# Redesigning a nanobody interface against Holliday junction resolvase RecU

The target is the Holliday junction resolvase RecU from Eubacteriales.

Target sequence: MSNKSTGTAFEREFSQMLSDNGFWAHCLSDNRNGQPFDVIAARNGATYVFDCKDCQGDAFLLSRIEENQHNAMTLWSMTGNKQGLFVVRIQETVIIVPHRMLTIMKENGSKQVRYKELLRCGRTFNQWMEHQNKLDKQVTQCR

Starting nanobody, the first best design so far: EVQLVESGGGLVQAGGSLRLSCVASGIDVEDYMLAWYRQPPGNERDWVATIGLEYTAYADSVKGRFTVSRDNAKNTLYLQMNSLEPEDTATYYCWDEDLKIWGQGTLVTVSS

Co-folded model of the target and the binder:
């Protein structure tokens, strides 16, 4: 079974998780091959882009970050937006990892990131939501 | 407003140690992905070390000699630099990966 089919289901699930938490979210998976990222979402004046990776074992292979995805996330960040995010489902846990962190790990010689390492270098969805709520309070107070 | 202020730079002989500090205001350092970069004279800024929630990563050139850490009570990011070499001479910058904010930098000079 292709990652594309599994990823489409996960992309829709993740988009719903965001919507359930007050994000406007749109899943780009309907636009198929070659799209720069899978989900775009917005809340409280900030826009986020996500690429979803559904993993079967206990390791996320860094080769799964395709060149077009890397380039798209890089360009996205250069426009002044918050960096792109990789959403890794592994061991039945959804972990959000910034694009920059994965780039650093790859440049530092890593070929894969195991489940326990992902928990340390990223945020579970709940941790990420808690962090987003803190950022939202900062934006609101600065208005 | 969010600010990062580095300190602790100076002149040190090769083989010596320094600890750099980056005091943050407007955020809690425990909740942010933070990094150290350095800019050697006449060169581009190079990544040195990153601290996420529980994860630390280091450039190969400093691995085993440098340690990144934070003190949540002082809201401060640290870079402990041991076994310093002249090649470590640079202006060191604190960086917030989430907010894309730089500090002003602190100069480290390692003499032979």
């Amino acid at each position: 079974m292709s990652n594309k089919s599994t990823g489409t289901a996960f992309e829709r699930e993740f988009s719903q998780m965001l919507s359930d938490n007050g994000f406007w979210a749109h899943c780009l998976s309907d636009n198929r091959n070659g799209q720069p990222f899978d989900v775009i979402a917005a809340r409280n004046g900030a826009t986020y882009v996500f690429d979803c990776k559904d993993c079967q074992g206990d390791a996320f292979l860094l080769s799964r970050i395709e060149e077009n995805q890397h380039n798209a996330m890089t360009l996205w960040s250069m426009t002044g937006n918050k960096q792109g995010l990789f959403v890794v489902r592994i061991q039945e846990t959804v972990i959000i990892v910034p694009h920059r962190m994965l780039t650093i790990m790859k440049e530092n010689g890593s070929k894969q990131v195991r489940y326990k390492e992902l928990l340390r270098c990223g945020r579970t969805f709940n941790q990420w939501m808690e962090h987003q709520n803190k950022l939202d309070k900062q934006v609101t107070q600065c208005r | 407003e969010v600010q990062l202020v580095e300190s602790g730079g100076g002149l040190v002989q090769a083989g010596g140690s320094l600890r750099l500090s980056c005091v943050a205001s407007g955020i809690d350092v425990e909740d942010y992905m933070l990094a150290w970069y350095r800019q050697p004279p006449g060169n581009e800024r190079d990544w040195v070390a990153t601290i996420g929630l529980e994860y630390t990563a280091y450039a190969d050139s400093v691995k085993g000699r440098f340690t990144v850490s934070r003190d949540n009570a002082k809201n401060t990011l640290y870079l402990q630099m041991n076994s310093l070499e002249p090649e470590d001479t640079a202006t060191y910058y604190c960086w917030d990966e989430d907010l894309k904010i730089w500090g002003q930098g602190t100069l480290v000079t390692v003499s032979s």

The structures here are modelled, and each effect on binding is read from a computed judgement of the interface, not from an experiment. Residues are numbered sequentially along each chain as shown.

## The three binding loops

The first variant has arginine in place of Tyr58, in the second loop, and aspartate in place of Lys100, in the third. Tyr58 only grazes the target's Asn108, while the side chain of Lys100 hydrogen-bonds to the backbone of the target's Asn81. The variant ranks worse than the starting design, which stays. The model settles on no dependable placement for either new residue. Aspartate reverses the charge at position 100 and is shorter, which may cost the bond to Asn81.

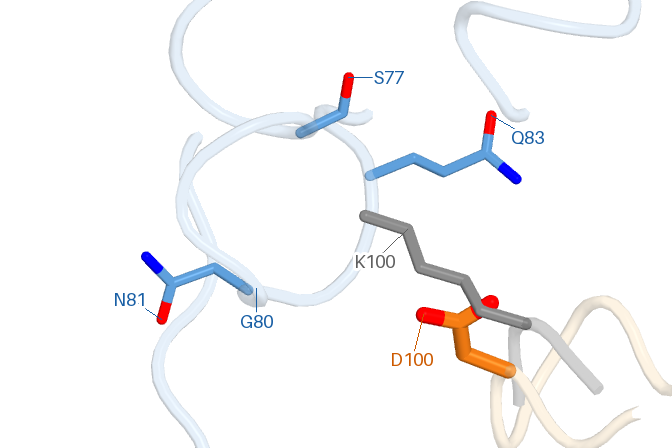
Close-up of aspartate (orange) in place of Lys100 (gray), with the target's Ser77, Gly80, Asn81 and Gln83 in blue. Dashes in these pictures mark polar contacts in a single prediction; the text goes by what most predictions agree on, which may be fewer bonds.

Next come leucine in place of Gly26, lysine in place of Thr50 and glutamate in place of Tyr55. The backbone of Gly26, in the first loop, hydrogen-bonds to the target's Gln138. In the second loop, Thr50 packs against Ile104, and Tyr55 lies against Met101, Met105 and Cys121. This variant comes out far behind in the prediction, and the start is kept. None of the three is placed reliably. Two charged side chains facing a largely nonpolar patch are a likely part of the trouble.

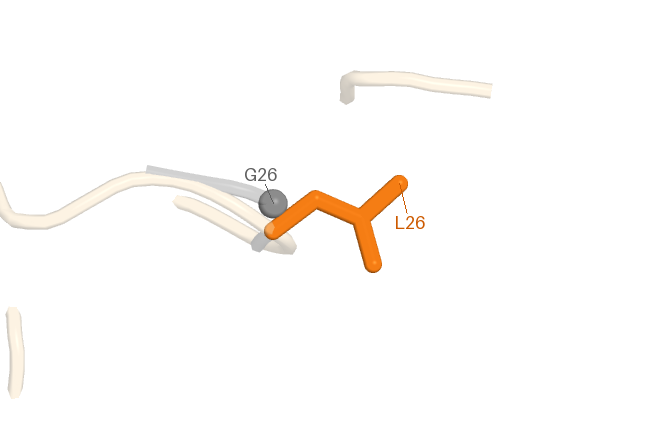
Close-up of leucine in place of Gly26, laid onto the earlier design's pose, with no target residue close enough to be drawn.

The third loop then takes aspartate in place of Glu97, tyrosine in place of Asp98 and proline in place of Lys100. Glu97 forms a salt bridge with the target's Arg100 and packs on it; Asp98 makes only marginal contact with Lys82, Arg123 and His131; Lys100 holds the backbone of Asn81. The variant ranks far worse and is dropped. Its modelled contacts are not trustworthy, but proline has no side-chain group that could replace lysine's hydrogen bond.

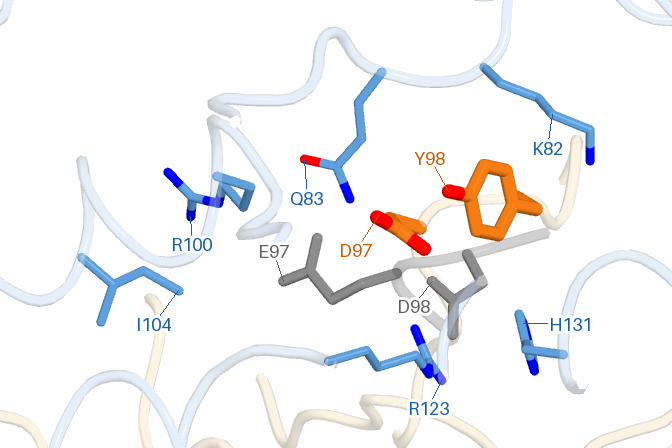
Close-up of tyrosine in place of Asp98 and aspartate in place of Glu97, laid onto the earlier design's pose, with the target's Lys82, Gln83, Arg100, Ile104, Arg123 and His131 drawn.

## The second loop and its neighbors

Leucine in place of Ala57 is paired with phenylalanine in place of Tyr58. Both old residues sit at the margin, Ala57 near the target's Ile104 and Tyr58 near Asn108. The prediction puts the pair behind, so the starting design remains the reference. No reliable pose emerges, and the faint earlier contacts do not explain the loss.

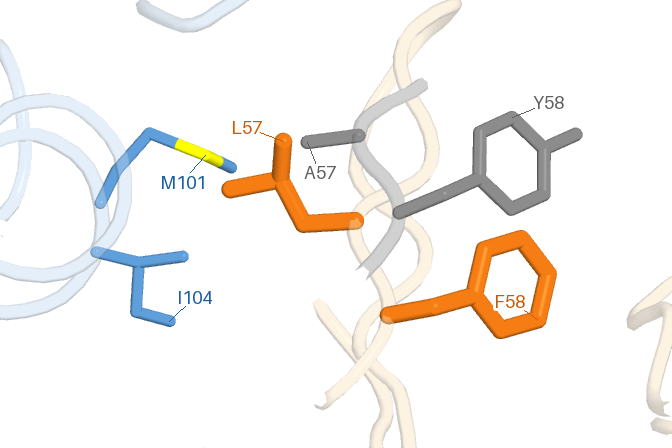
Close-up of leucine in place of Ala57 and phenylalanine in place of Tyr58, with the target's Met101 and Ile104 drawn.

The following variant carries glutamate in place of Asp28 and glycine in place of Glu54. Asp28, in the first loop, has no steady contact. Glu54 pairs backbone to backbone with the target's Arg120, makes a further backbone hydrogen bond to that residue and packs on it. Here the variant ranks better, and both edits are carried forward. Gly54 keeps the backbone-to-backbone pairing but not the packing, Glu28 still touches nothing steadily, and framework Tyr37 loses its hydrogen bond to Arg100. The listed contacts shrink, so they do not account for the gain.

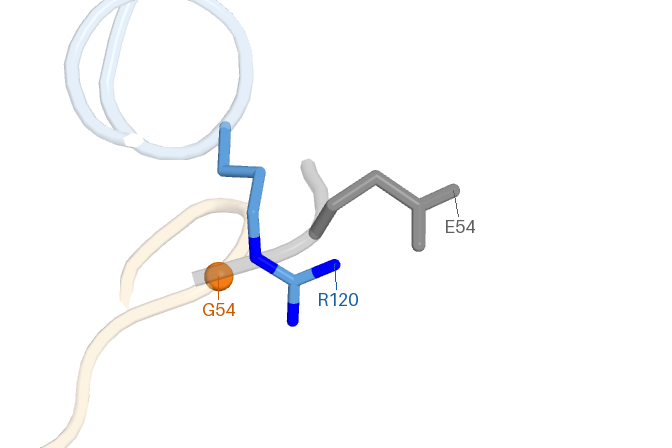
Close-up of glycine in place of Glu54, with the target's Arg120 drawn.

Glutamate in place of Asp31 now joins serine in place of Gly54. Asp31, in the first loop, bonds through its backbone to the target's Arg123 and forms a salt bridge with Lys134; Gly54 pairs with the backbone of Arg120. The result is a worse rank, and neither edit is kept. Yet Glu31 retains both interactions, and Ser54 even adds packing on Arg120. The contacts offer no explanation.

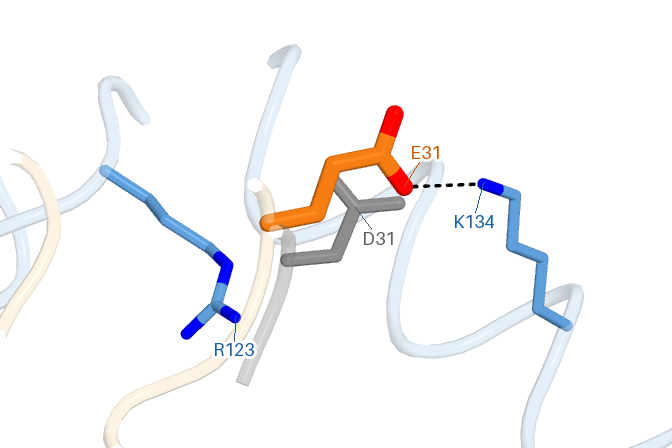
Close-up of glutamate in place of Asp31, with the target's Arg123 and Lys134 drawn.

Asp31 changes again, to glutamine, alongside alanine in place of Tyr55. The old residues are the partner of Lys134 and the aromatic ring resting on Met101 and Met105. This variant falls far behind in the prediction and is set aside, with neither residue confidently placed. Glutamine has no charge to offer Lys134, and alanine is probably too small to cover the methionines.

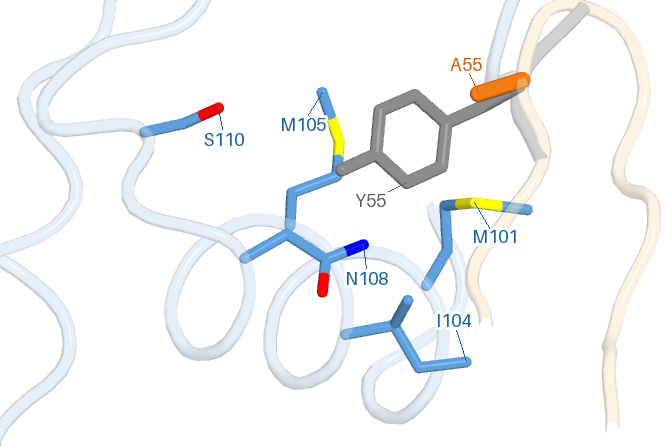
Close-up of alanine in place of Tyr55, laid onto the earlier design's pose, with the target's Met101, Ile104, Met105, Asn108 and Ser110 drawn.

## Positions 52, 55 and 99

Leucine in place of Tyr58 comes with lysine in place of Leu99. Tyr58 still makes slight contact with Asn108, while Leu99, in the third loop, packs on the target's Leu135. The variant ranks far worse, leaving the best design so far unchanged. Neither new residue has a dependable pose; a charged lysine is a poor match for Leu135.

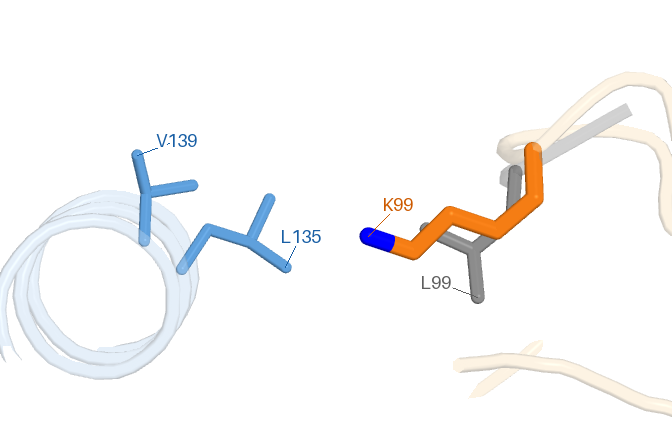
Close-up of lysine in place of Leu99, with the target's Leu135 and Val139 drawn.

Histidine in place of Gly52 is combined with phenylalanine in place of Leu99. Gly52, in the second loop, scarcely reaches the target's Met101, and Leu99 rests on Leu135. This variant comes out far ahead in the prediction, and both edits carry forward. His52 packs on Pro98 and Met101, while Phe99 keeps Leu135. Elsewhere, Glu28 gains a salt bridge with Lys134, Tyr55 reaches Glu117 and Glu97 packs on Arg100. The larger side chain at position 52 plausibly helps by covering more nonpolar surface, though the edits were not separated.

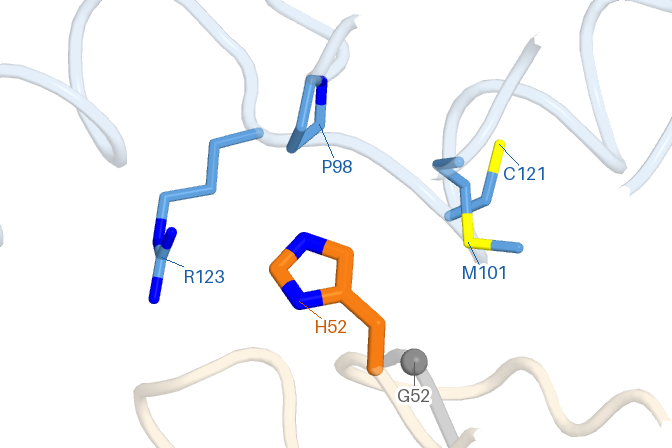
Close-up of histidine in place of Gly52, with the target's Pro98, Met101, Cys121 and Arg123 drawn.

Glutamine in place of Met33 is tried with methionine in place of Tyr55. Met33, in the first loop, packs on Pro98, Arg100 and Met101; Tyr55 covers Met101, Met105, Glu117 and Cys121. The pair ranks worse and is not adopted. Gln33 keeps only Met101, Met55 loses Glu117, and Glu97 no longer packs on Arg100. Polar glutamine probably suits the nonpolar part of this surface less well than methionine.

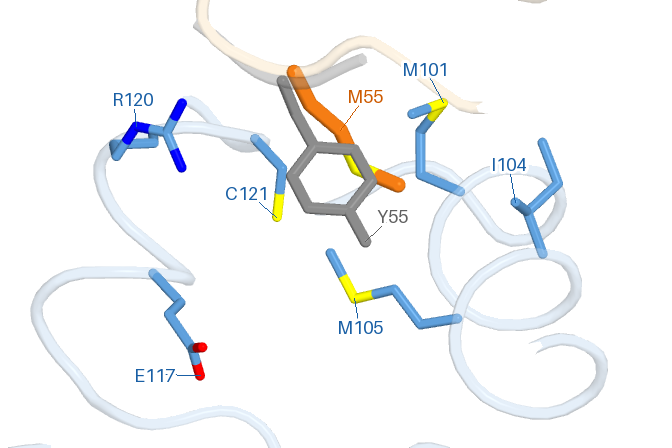
Close-up of methionine in place of Tyr55, with the target's Met101, Ile104, Met105, Glu117, Arg120 and Cys121 drawn.

Methionine in place of Tyr55 returns, now beside glutamate in place of Gly54, whose backbone is bonded to Arg120. Tyr55 has the same four partners as before. The prediction barely separates this variant from the best design so far, which stays. Glu54 adds a salt bridge and packing on Arg120, but Met55 now touches Arg120 and Cys121 rather than the two methionines. The gain in charge pairing may be offset by that lost nonpolar contact.

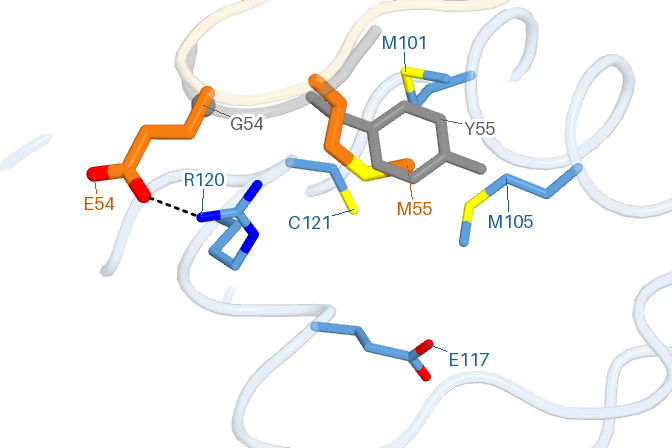
Close-up of methionine in place of Tyr55 and glutamate in place of Gly54, with the target's Met101, Met105, Glu117, Arg120 and Cys121 drawn.

## The first loop, facing His131 and Lys134

Three edits share the next variant: leucine in place of Gly26, glutamate in place of Asp31 and proline in place of Tyr32. Gly26 bonds to Gln138 through its backbone, Asp31 holds Arg123 and Lys134, and Tyr32 packs on His131 and Leu135 while hydrogen-bonding to Gln138. The variant ranks worse and goes no further. Leu26 only brushes Gln138, Glu31 loses the salt bridge, and Pro32 has no steady contact. Val29 newly packs on His131 and Leu135, and His52 bonds to the backbone of Cys121, but the salt bridge from Glu28 and the packing of Glu97 disappear. Proline lacks the ring and hydroxyl that tyrosine supplies.

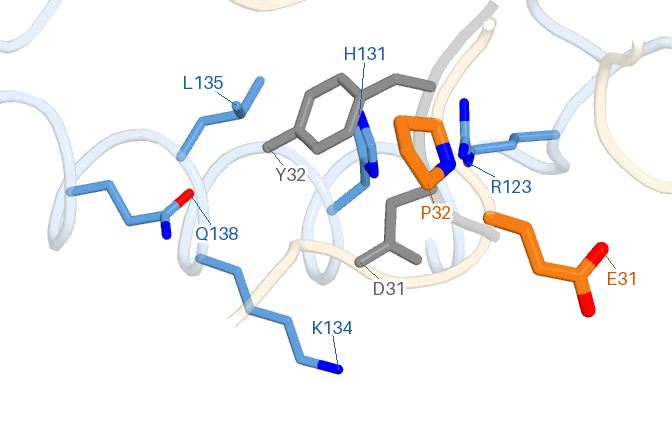
Close-up of glutamate in place of Asp31 and proline in place of Tyr32, with the target's Arg123, His131, Lys134, Leu135 and Gln138 drawn.

Tryptophan in place of Asp31 accompanies phenylalanine in place of Thr50, which packs on Ile104. The prediction places this variant far behind, so Asp31 and Thr50 remain. Trp31 keeps the backbone bond to Arg123 and packs on Arg123 and His131; Phe50 packs on Met101 and Ile104. However, Tyr32 loses Gln138, Trp47 loses Ile104 and His52 loses Pro98. Tryptophan cannot replace the negative charge facing Lys134, and the bulk of the two edits may disturb their neighbors.

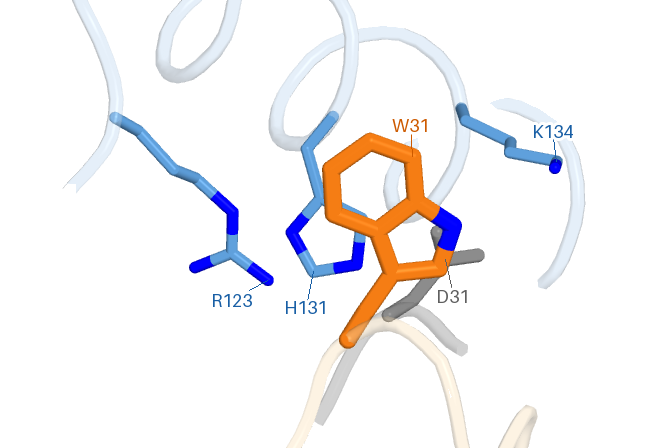
Close-up of tryptophan in place of Asp31, with the target's Arg123, His131 and Lys134 drawn.

## Across the second and third loops

Aspartate in place of Tyr55 is joined by tyrosine in place of Lys100. Tyr55 covers Met101, Met105, Glu117 and Cys121; Lys100 now hydrogen-bonds to Ser77 and packs on Ser77 and Gly80. The variant ranks far worse and is discarded, with no reliable placement for either residue. Aspartate is a poor fit beside two methionines and the like-charged Glu117.

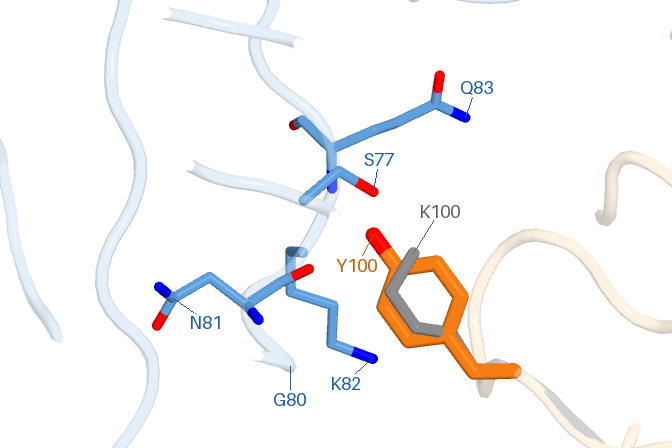
Close-up of tyrosine in place of Lys100, laid onto the earlier design's pose, with the target's Ser77, Gly80, Asn81, Lys82 and Gln83 drawn.

Aspartate in place of Tyr32, methionine in place of Tyr55 and glutamine in place of Glu97 come together next. The old residues pack, respectively, on His131 and Leu135, on the Met101 and Met105 patch, and on Arg100. In the prediction the variant is about level with the best design so far, which is retained. Asp32 hardly meets His131, Met55 packs on Met105, Arg120 and Cys121, and Gln97 makes only light contact. Asp31 gains packing on His131 and Glu28 on Lys134, which may compensate in part.

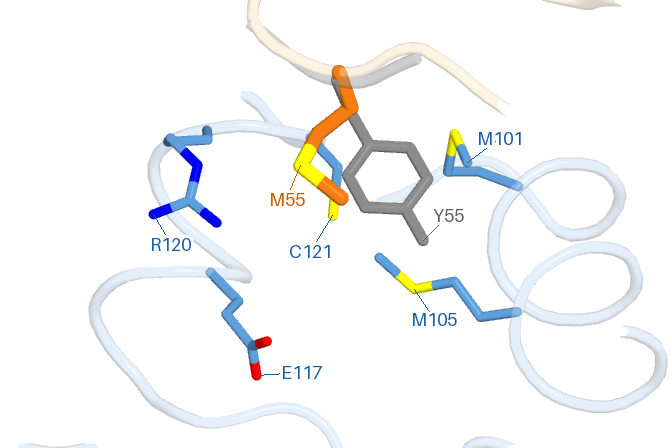
Close-up of methionine in place of Tyr55, with the target's Met101, Met105, Glu117, Arg120 and Cys121 drawn.

Methionine in place of Tyr55 and glutamine in place of Glu97 reappear, this time with leucine in place of Ala57 and Tyr32 intact. Ala57 makes only light contact with Ile104 and Asn108. This variant ranks better, and all three edits are carried forward. Met55 keeps all four of tyrosine's partners and adds Arg120; Leu57 packs on Met101, Ile104 and Met105. Lys100 regains the backbone of Asn81, though Phe99 no longer packs on Leu135. Leucine's larger nonpolar side chain plausibly helps, but no variant isolates it.

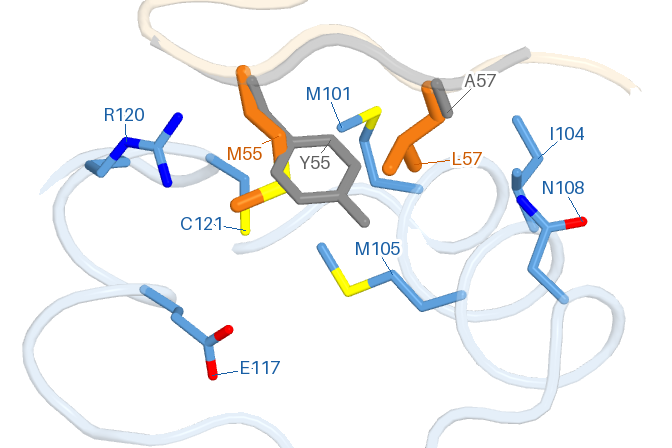
Close-up of methionine in place of Tyr55 and leucine in place of Ala57, with the target's Met101, Ile104, Met105, Asn108, Glu117, Arg120 and Cys121 drawn.

Valine in place of Glu28 is tested with aspartate in place of Tyr32. Glu28 forms a salt bridge with Lys134; Tyr32 packs on His131 and Leu135 and bonds to Gln138. The outcome is roughly even, and the best design so far stands. Neither new residue makes steady contact, while Asp31 gains packing on His131. That single gain does not clearly explain why so much lost contact costs so little.

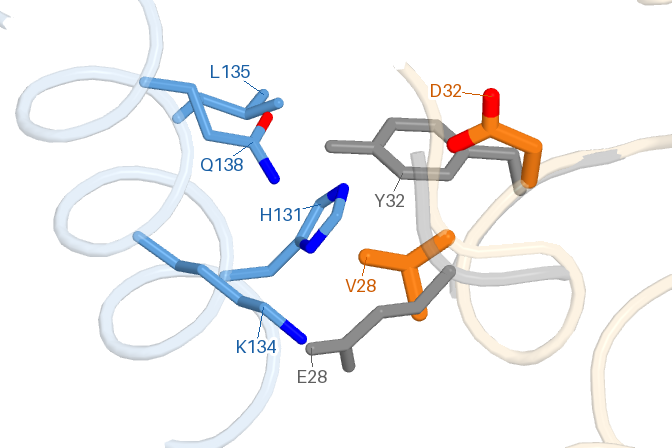
Close-up of aspartate in place of Tyr32 and valine in place of Glu28, with the target's His131, Lys134, Leu135 and Gln138 drawn.

The overall best is therefore the variant with Met55, Leu57 and Gln97, built on Glu28, His52, Gly54 and Phe99. It ranks far better than the start in the prediction.

Final sequence: EVQLVESGGGLVQAGGSLRLSCVASGIEVEDYMLAWYRQPPGNERDWVATIHLGMTLYADSVKGRFTVSRDNAKNTLYLQMNSLEPEDTATYYCWDQDFKIWGQGTLVTVSS

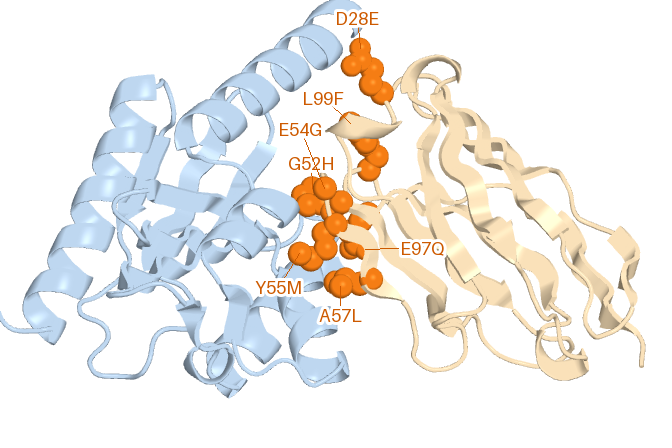
The whole final complex, with the target in pale blue, the binder in pale orange and the side chains that differ from the start as orange spheres.

## What this target wants from a binder

The predictions favor nonpolar cover from the second loop over the target's Met101, Ile104 and Met105. Position 55 suits a sizeable side chain, tyrosine or methionine; alanine, aspartate and glutamate there all belong to variants ranked far worse. Histidine at 52 and leucine at 57 appear in improved designs, though leucine also appears in a losing pair. Thr50 is best left alone, since lysine and phenylalanine both accompany large losses. At 54, glycine suffices for backbone bonding to Arg120; serine and glutamate add contacts without a predicted gain.

In the first loop, Asp31 is favored for its charge opposite Lys134, and Met33 for its nonpolar reach. Tyr32 makes good contacts, but aspartate there twice leaves the prediction about level, so it looks less essential than it appears. Leucine at 26 is best avoided.

In the third loop, Lys100 suits the polar stretch around Ser77 and Asn81; aspartate, proline and tyrosine all accompany losses. Position 99 favors a nonpolar residue near Leu135, not lysine, and 97 tolerates glutamine. Because every variant combines edits, these preferences remain provisional.